A tryptophan set in a β-strand is the landmark of this site, on a 2'-5' RNA ligase family protein from Hoyosellaceae. Beside it runs an exposed strand edge, with a helical patch nearby.

Target sequence: MQSVELLLNAEMDAHIRSQWESLAEAGFHALRPHHRPHVTVGVAQEIPPQIDRAITPLFWTLPFPLRLGGLVLFGEKRIVIARAVTMSRELLNCHQRLFTVMRECPGQPLHMEPGKWTPHVTLAKRIPAAEVGRAVEILATREDFTGAVVAARRWDGQRKIETIFASAADLAGHLTQGNSAADS

The starting minibinder has 69 residues: NNVRASVRLDPDGTVHILPVFRNATPEQRRRAIRRLIEIVRRLLERAPPEHRENLRHALRELQRMLRAV

Predicted starting complex, target first:
Amino acid sequence: MQSVELLLNAEMDAHIRSQWESLAEAGFHALRPHHRPHVTVGVAQEIPPQIDRAITPLFWTLPFPLRLGGLVLFGEKRIVIARAVTMSRELLNCHQRLFTVMRECPGQPLHMEPGKWTPHVTLAKRIPAAEVGRAVEILATREDFTGAVVAARRWDGQRKIETIFASAADLAGHLTQGNSAADS
Amino acid sequence: NNVRASVRLDPDGTVHILPVFRNATPEQRRRAIRRLIEIVRRLLERAPPEHRENLRHALRELQRMLRAV
Repeated sequence: MQSVELLLNAEMDAHIRSQWESLAEAGFHALRPHHRPHVTVGVAQEIPPQIDRAITPLFWTLPFPLRLGGLVLFGEKRIVIARAVTMSRELLNCHQRLFTVMRECPGQPLHMEPGKWTPHVTLAKRIPAAEVGRAVEILATREDFTGAVVAARRWDGQRKIETIFASAADLAGHLTQGNSAADS
Repeated sequence: NNVRASVRLDPDGTVHILPVFRNATPEQRRRAIRRLIEIVRRLLERAPPEHRENLRHALRELQRMLRAV
């Protein structure tokens, strides 16, 4: 399985990682540090490299705002706890356009279809139902958190390959910094 | 210098590819991807055994991208 994922600005990224750390300190299964906080907006068995060129223009409006809300729960016995993401106009349009571009990709889950998609940032996986109350006490917040989507990636979890096909930094400027990271 | 590309290997074996952006000509894209391929080959020479398969996958992905230009 491969995914198209939205990446968060530094402040929101750090906020999510701090919640992952709090769960780990309380003895829950920690999401690994290399597992970046993200919003999954598309999933397929395979996303061919040729489709990257069709996907990339969908993200020319980066950065765009993102708002985190309360908690959402998925599953029955092995619960996933996630931070809800507000379905803004920008996010809705991004997801709908991406679904159209990815229409020919094999193995897309039903819940990724427009009208069936629940945007979220994963906080914990495989939580026994009996432990959900304790996890919620750790994760509860009184206020929404606002930030931005600053990049989009194609993620291949089986091969551990991240391909950044859009970045607010690269779109905002005529910067020559891209090759410096590879050369240093 | 409208072309920006990079590749990086994390300590956990994750490969990060930042490919050529929309402002590049096809020839600029090919040149950048060939440079990334050379970087991955150099990384393979020094990589710990546990990371070599991930780098080989990244190499194959870059070669597919080069052919798709």

Its second strand lies along that edge, while its second helix reaches the patch. All structures and binding changes here are computed, not measured. Each trial modifies the best design so far, called the working design.

## Trial 1: R4Y

What does R4Y do to binding?

Result: It weakens predicted binding. Arg4, on the binder's first strand, only grazes target Gln177, yet with tyrosine the binder cannot be placed reliably. That faint contact doesn't explain the loss, and Arg4 stays.

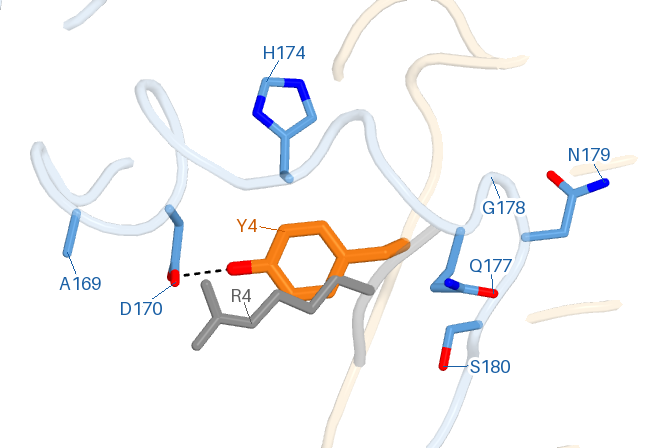
R4Y, with the old side chain gray, the new one orange and target residues, including Asp170 and Gln177, blue. Throughout, dashed lines are the polar contacts of just the one model drawn; only those that persist from model to model count as bonds in the text.

## Trial 2: G13Q and V15D

How is binding affected by G13Q with V15D?

Result: Very negatively, in the prediction. On the binder's second strand, Gly13 brushes target Lys160, and Val15 pairs its backbone with target Lys160 and Glu162. The variant has no dependable placement and is dropped. Losing glycine's flexibility or adding aspartate, a poor strand former, could each disturb the pairing.

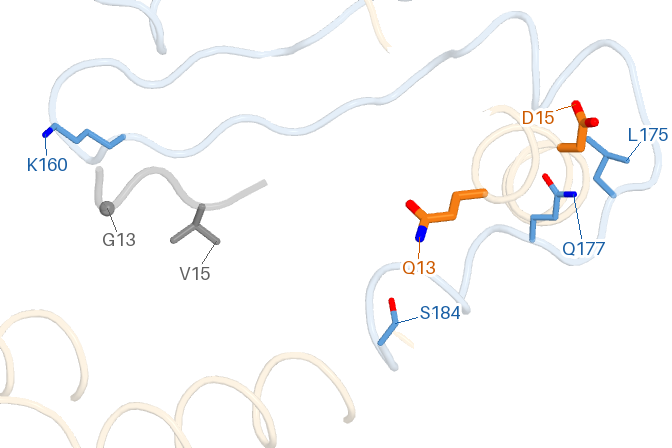
G13Q and V15D laid onto the earlier pose, with target Lys160, Leu175 and Gln177.

## Trial 3: P19A and R22Y

Gain, loss or no change from P19A with R22Y?

Result: A large predicted gain. Binder Pro19 rests against target Thr163, whereas Ala19 extends the strand pairing with a backbone hydrogen bond to target Ile164. In the following loop, Tyr22 keeps arginine's contact with target Trp60 and adds Leu171 and His174.

The binder shifts, bringing its Val20 onto target Phe165. This trial alone cannot divide the credit, and both substitutions enter the working design.

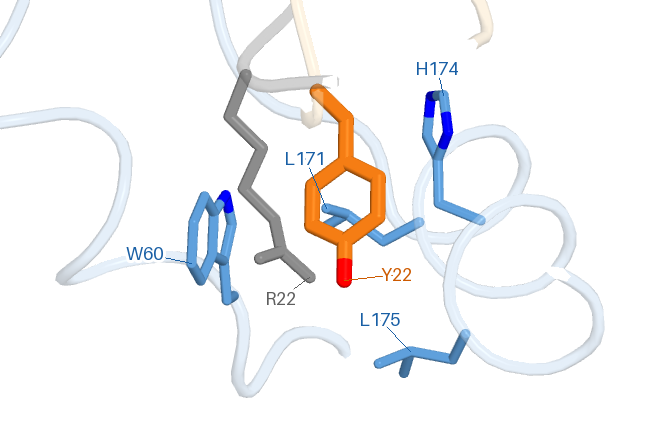
R22Y with target Trp60, Leu171 and His174.

## Trial 4: T14S

Is the interaction likely to be reinforced by T14S?

Result: No, it is predicted to be badly undermined. Thr14, on the binder's pairing strand, nestles against target Trp155 and Lys160. Serine, one methyl group smaller, loses the tryptophan and scarcely reaches the lysine. That methyl apparently supplies important packing, and Thr14 stays.

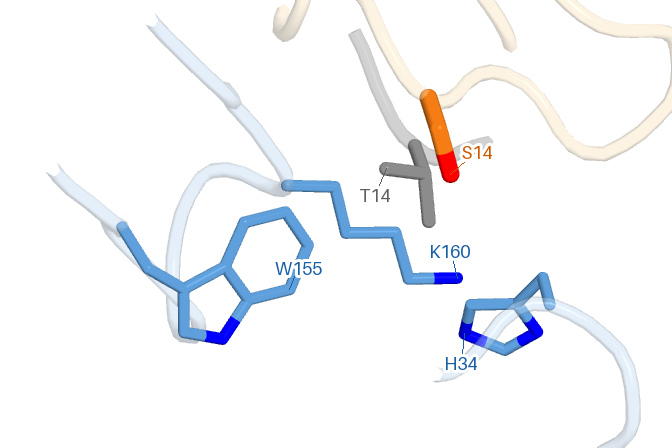
T14S with target His34, Trp155 and Lys160.

## Trial 5: N2Q

What does N2Q do to binding?

Result: Nothing notable; predicted binding holds steady. Binder Asn2 touches target His174 and makes a backbone hydrogen bond to it. Glutamine keeps no lasting contact, suggesting that this terminal attachment is worth little. Asn2 remains.

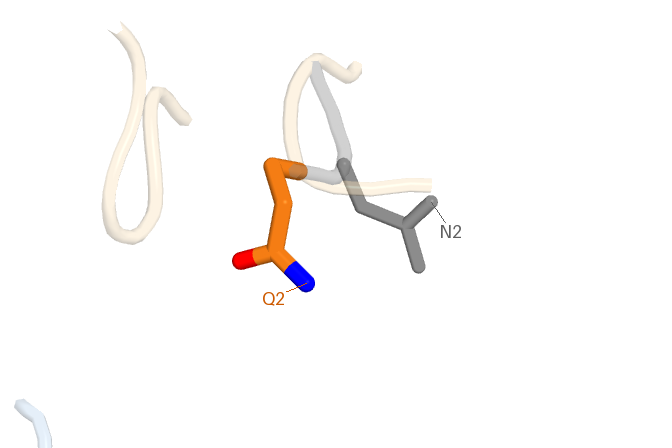
N2Q, with the old binder laid onto the new pose and no target residue close enough to draw.

## Trial 6: V20Y

How is binding affected by V20Y?

Result: Negatively, as modelled. Val20, on the binder's pairing strand, sits against target Phe165. Tyrosine instead meets target Asp170 and Leu171 and hydrogen-bonds to His174. These new contacts may not repay the loss of compact packing at the strand edge, and valine is kept.

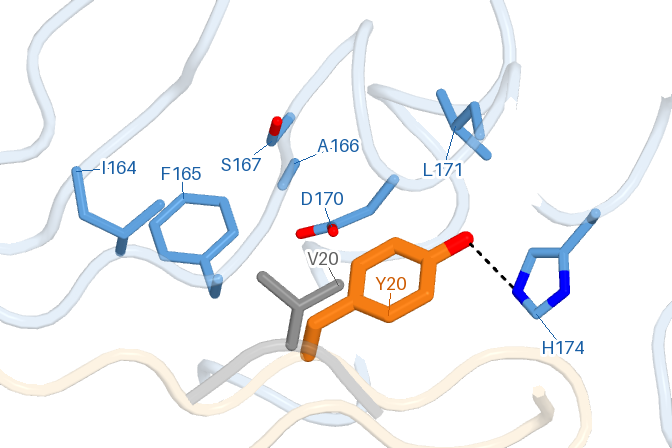
V20Y with target Phe165, Asp170, Leu171 and His174.

## Trial 7: H16R

Gain, loss or no change from H16R?

Result: A predicted gain. His16, midway along the binder's pairing strand, hydrogen-bonds to target Glu162, and arginine turns this into a salt bridge. The charge pair seems to outweigh both the nearby positive charges of target Arg36 and Arg153 and some lost packing by binder Tyr22. Arg16 is carried forward.

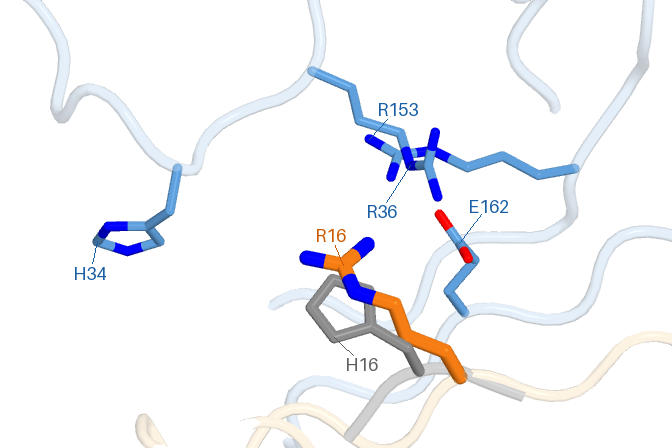
H16R with target Arg36, Arg153 and Glu162.

## Trial 8: A19P

Is the interaction likely to be reinforced by A19P?

Result: No, the computed interaction is severely undermined. Restoring the binder's proline trades the backbone hydrogen bond to target Ile164 for contact with Thr163. The binder shifts, and its Val20 leaves target Phe165 and Ala166.

Proline has no amide hydrogen to donate, which probably cuts the pairing short. Since Tyr22 is still present, this isolates the value of Ala19, which stays.

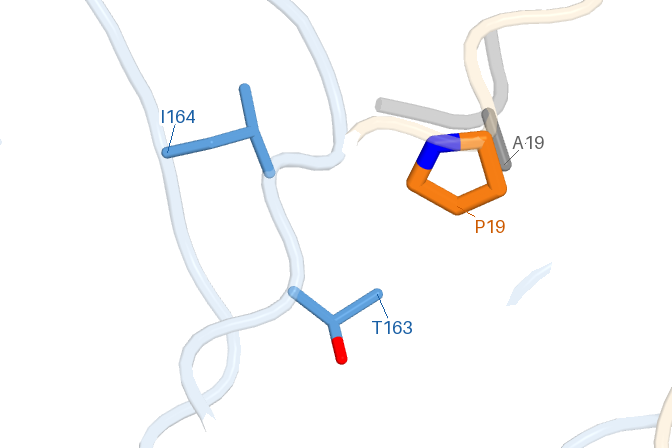
A19P with target Thr163 and Ile164.

## Trial 9: R4A

What does R4A do to binding?

Result: Predicted binding hardly moves. Binder Arg4 now leans on target Ala169, while alanine finds no regular partner. The long side chain looks dispensable, but the working design keeps it.

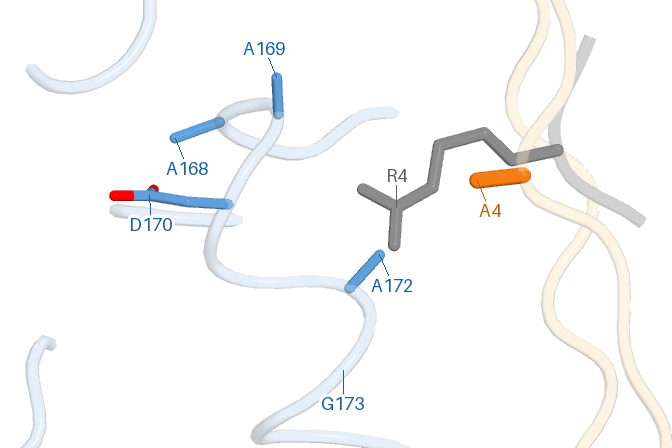
R4A with target Ala169 and Asp170.

## Trial 10: E38A

How is binding affected by E38A?

Result: It isn't, really, in the prediction. On the binder's first helix, neither glutamate nor alanine at this position holds a contact with the target. The substitution is set aside.

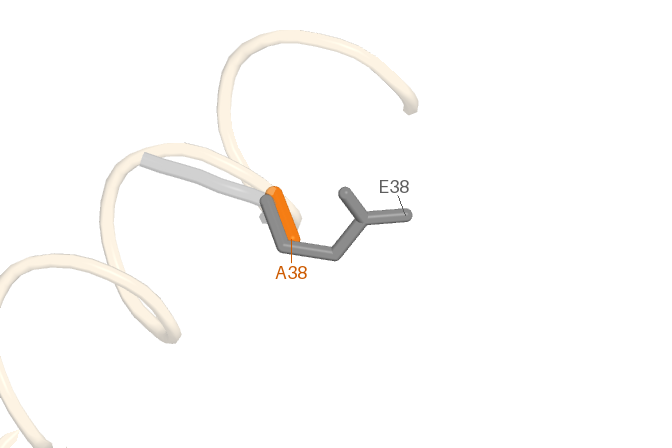
E38A, with no target residue close enough to draw.

## Trial 11: E61D

Gain, loss or no change from E61D?

Result: A computed gain. Glu61, on the binder's second helix, forms a salt bridge with target Arg154 in the starting design, but by now only skims target Pro49. Aspartate restores the bridge and settles against Pro49, while binder Val15 gains contact with target Ile161. The shorter acid presumably fits the current spacing better, and it joins the working design.

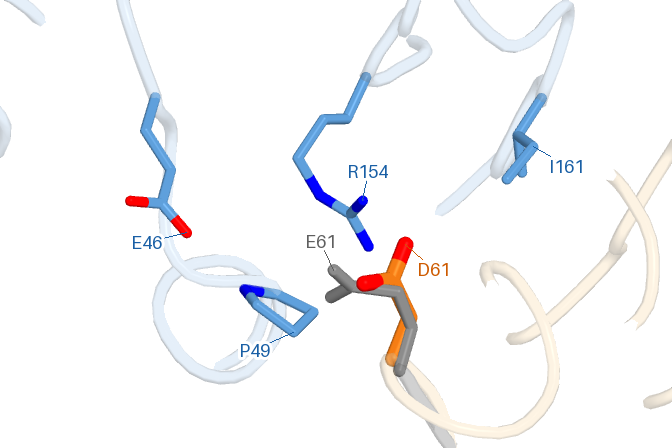
E61D with target Pro49, Arg154 and Ile161.

## Trial 12: N1S

Is the interaction likely to be reinforced by N1S?

Result: No, it is expected to stay as is. The binder's first residue loses its backbone hydrogen bond to target His174, while its Arg4 and Leu18 pick up contacts. Chain ends are often mobile, which may explain the indifference. Asn1 stays.

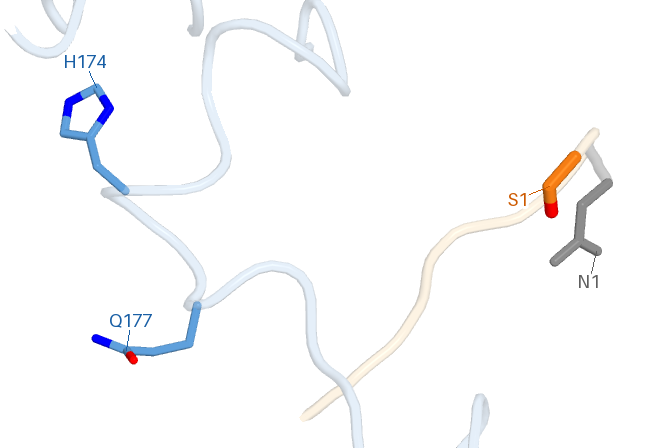
N1S with target His174 and Gln177.

## Trial 13: L18M

What does L18M do to binding?

Result: Modelled binding holds steady. From the binder's pairing strand, both side chains lie against target Ile164, so either hydrophobic residue seems adequate. Leucine is retained.

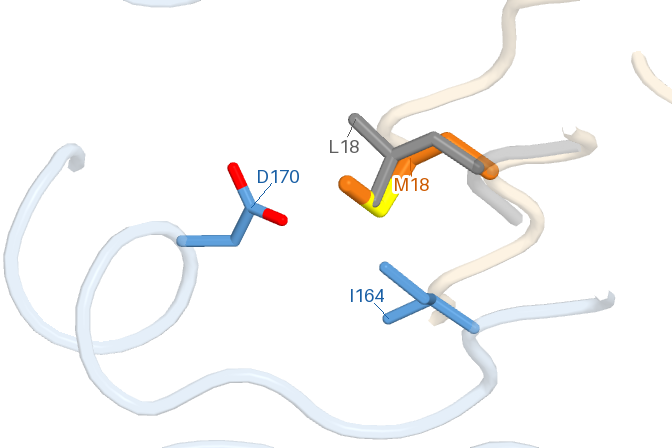
L18M with target Ile164 and Asp170.

## Trial 14: N2Q again

How is binding affected by N2Q in the current working design?

Result: Hardly at all, by prediction. Binder Asn2 now only brushes target His174, so little is lost when glutamine fails to hold a contact. Asn2 stays.

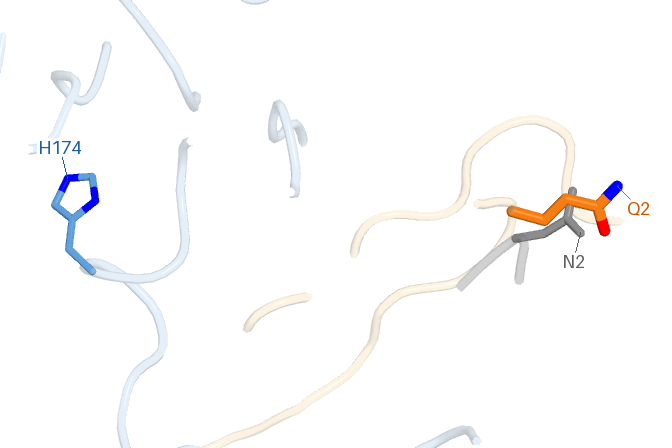
N2Q with target His174.

## Trial 15: H57Y and D61I

Gain, loss or no change from H57Y with D61I?

Result: A predicted loss. On the binder's second helix, Tyr57 touches target Arg159 and Ile161 but lacks histidine's hydrogen bond to Arg159. Binder Ile61 gives up the salt bridge to target Arg154 and most contact with Pro49. Either missing polar link could be responsible, and neither substitution is kept.

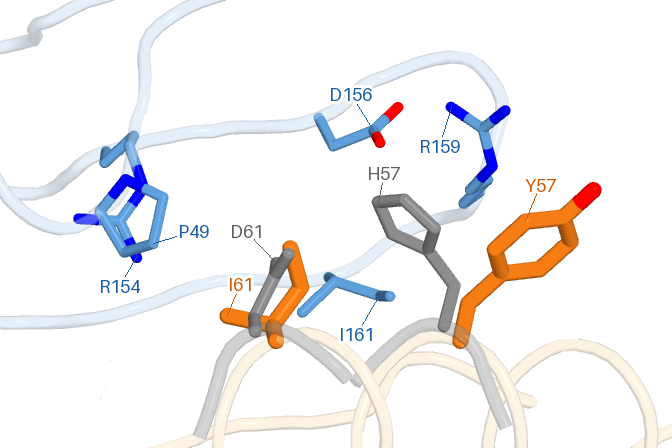
H57Y and D61I with target Pro49, Arg154, Arg159 and Ile161.

## Trial 16: D12S

Is the interaction likely to be reinforced by D12S?

Result: No, the modelled interaction is about the same. In this binder loop, serine preserves the backbone hydrogen bond to target Lys160 and adds contact with His34. Gains and losses elsewhere may cancel, and Asp12 remains.

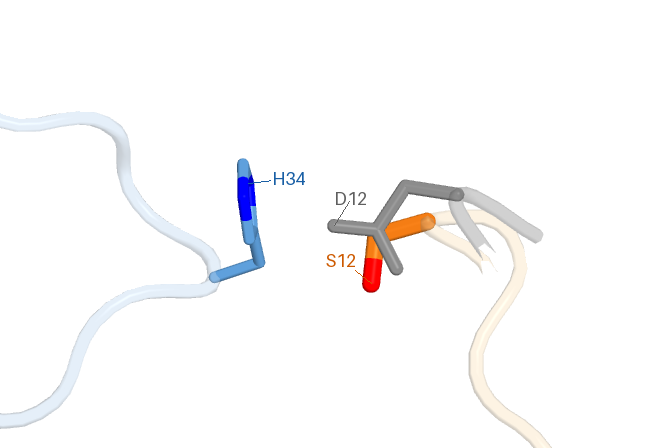
D12S with target His34.

## Trial 17: V3Y and R4N

What do V3Y and R4N do to binding?

Result: Nothing notable is predicted. On the binder's first strand, position 3 has no stable target contact either way. Binder Arg4, now salt-bridged to target Asp170, gives way to an asparagine that hydrogen-bonds to the same residue. The pair is not adopted.

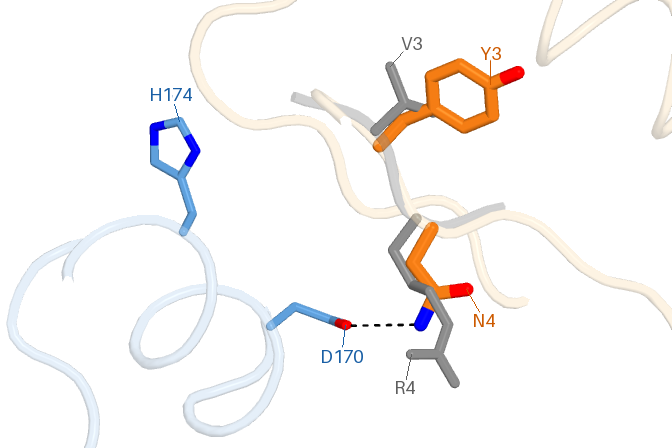
V3Y and R4N with target Asp170 and His174.

## Trial 18: L9R and Y22G

How is binding affected by L9R with Y22G?

Result: Not appreciably, as computed. Position 9, on the binder's first strand, has no consistent target partner before or after. Binder Gly22 loses all of tyrosine's packing against target Trp60, Leu171 and His174. The ring may therefore matter little, though Arg9 or new contacts elsewhere could compensate. The working design is unchanged.

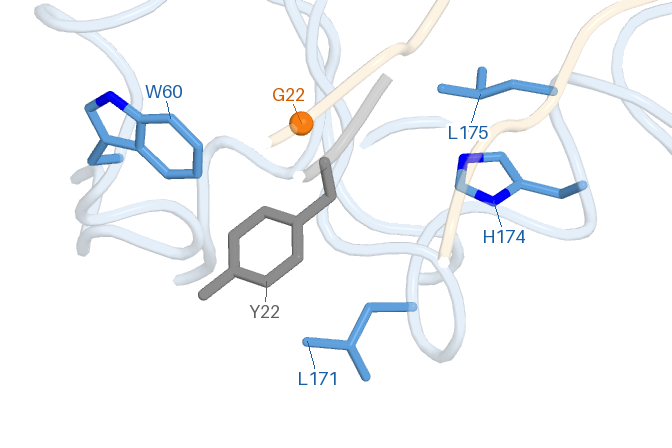
Y22G with target Trp60, Leu171 and His174.

## What this target wants

The best design carries H16R, P19A, R22Y and E61D, and is predicted to bind far better than the start.

Final sequence: NNVRASVRLDPDGTVRILAVFYNATPEQRRRAIRRLIEIVRRLLERAPPEHRENLRHALRDLQRMLRAV

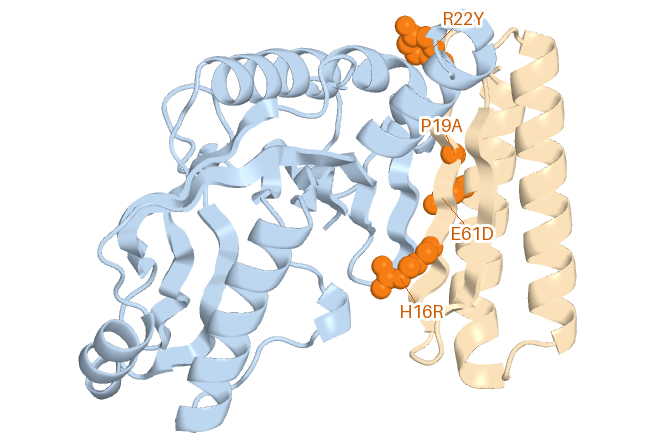
The final complex, with the target pale blue, the binder pale orange and side chains that differ from the start as orange spheres.

Above all, the predictions favor an unbroken binder strand, with Val15, Ile17 and Ala19 pairing their backbones with target Lys160, Glu162 and Ile164. Along it, they favor threonine at 14 against target Trp155, arginine at 16 for target Glu162, leucine or methionine at 18 on target Ile164, and compact valine at 20 on target Phe165.

On the binder's second helix, they prefer a short acid at 61, facing target Arg154. Binder His57 may help through target Arg159, though it is never tested alone. The binder's N-terminal residues and Tyr22 appear less important than their contacts suggest.

The changes to avoid in the binder, by these predictions, are proline at 19, serine at 14, tyrosine at 4 or 20, and the pairs G13Q with V15D and H57Y with D61I. Continuous backbone pairing and well-fitted side chains seem to count for more than extra contacts at the margins.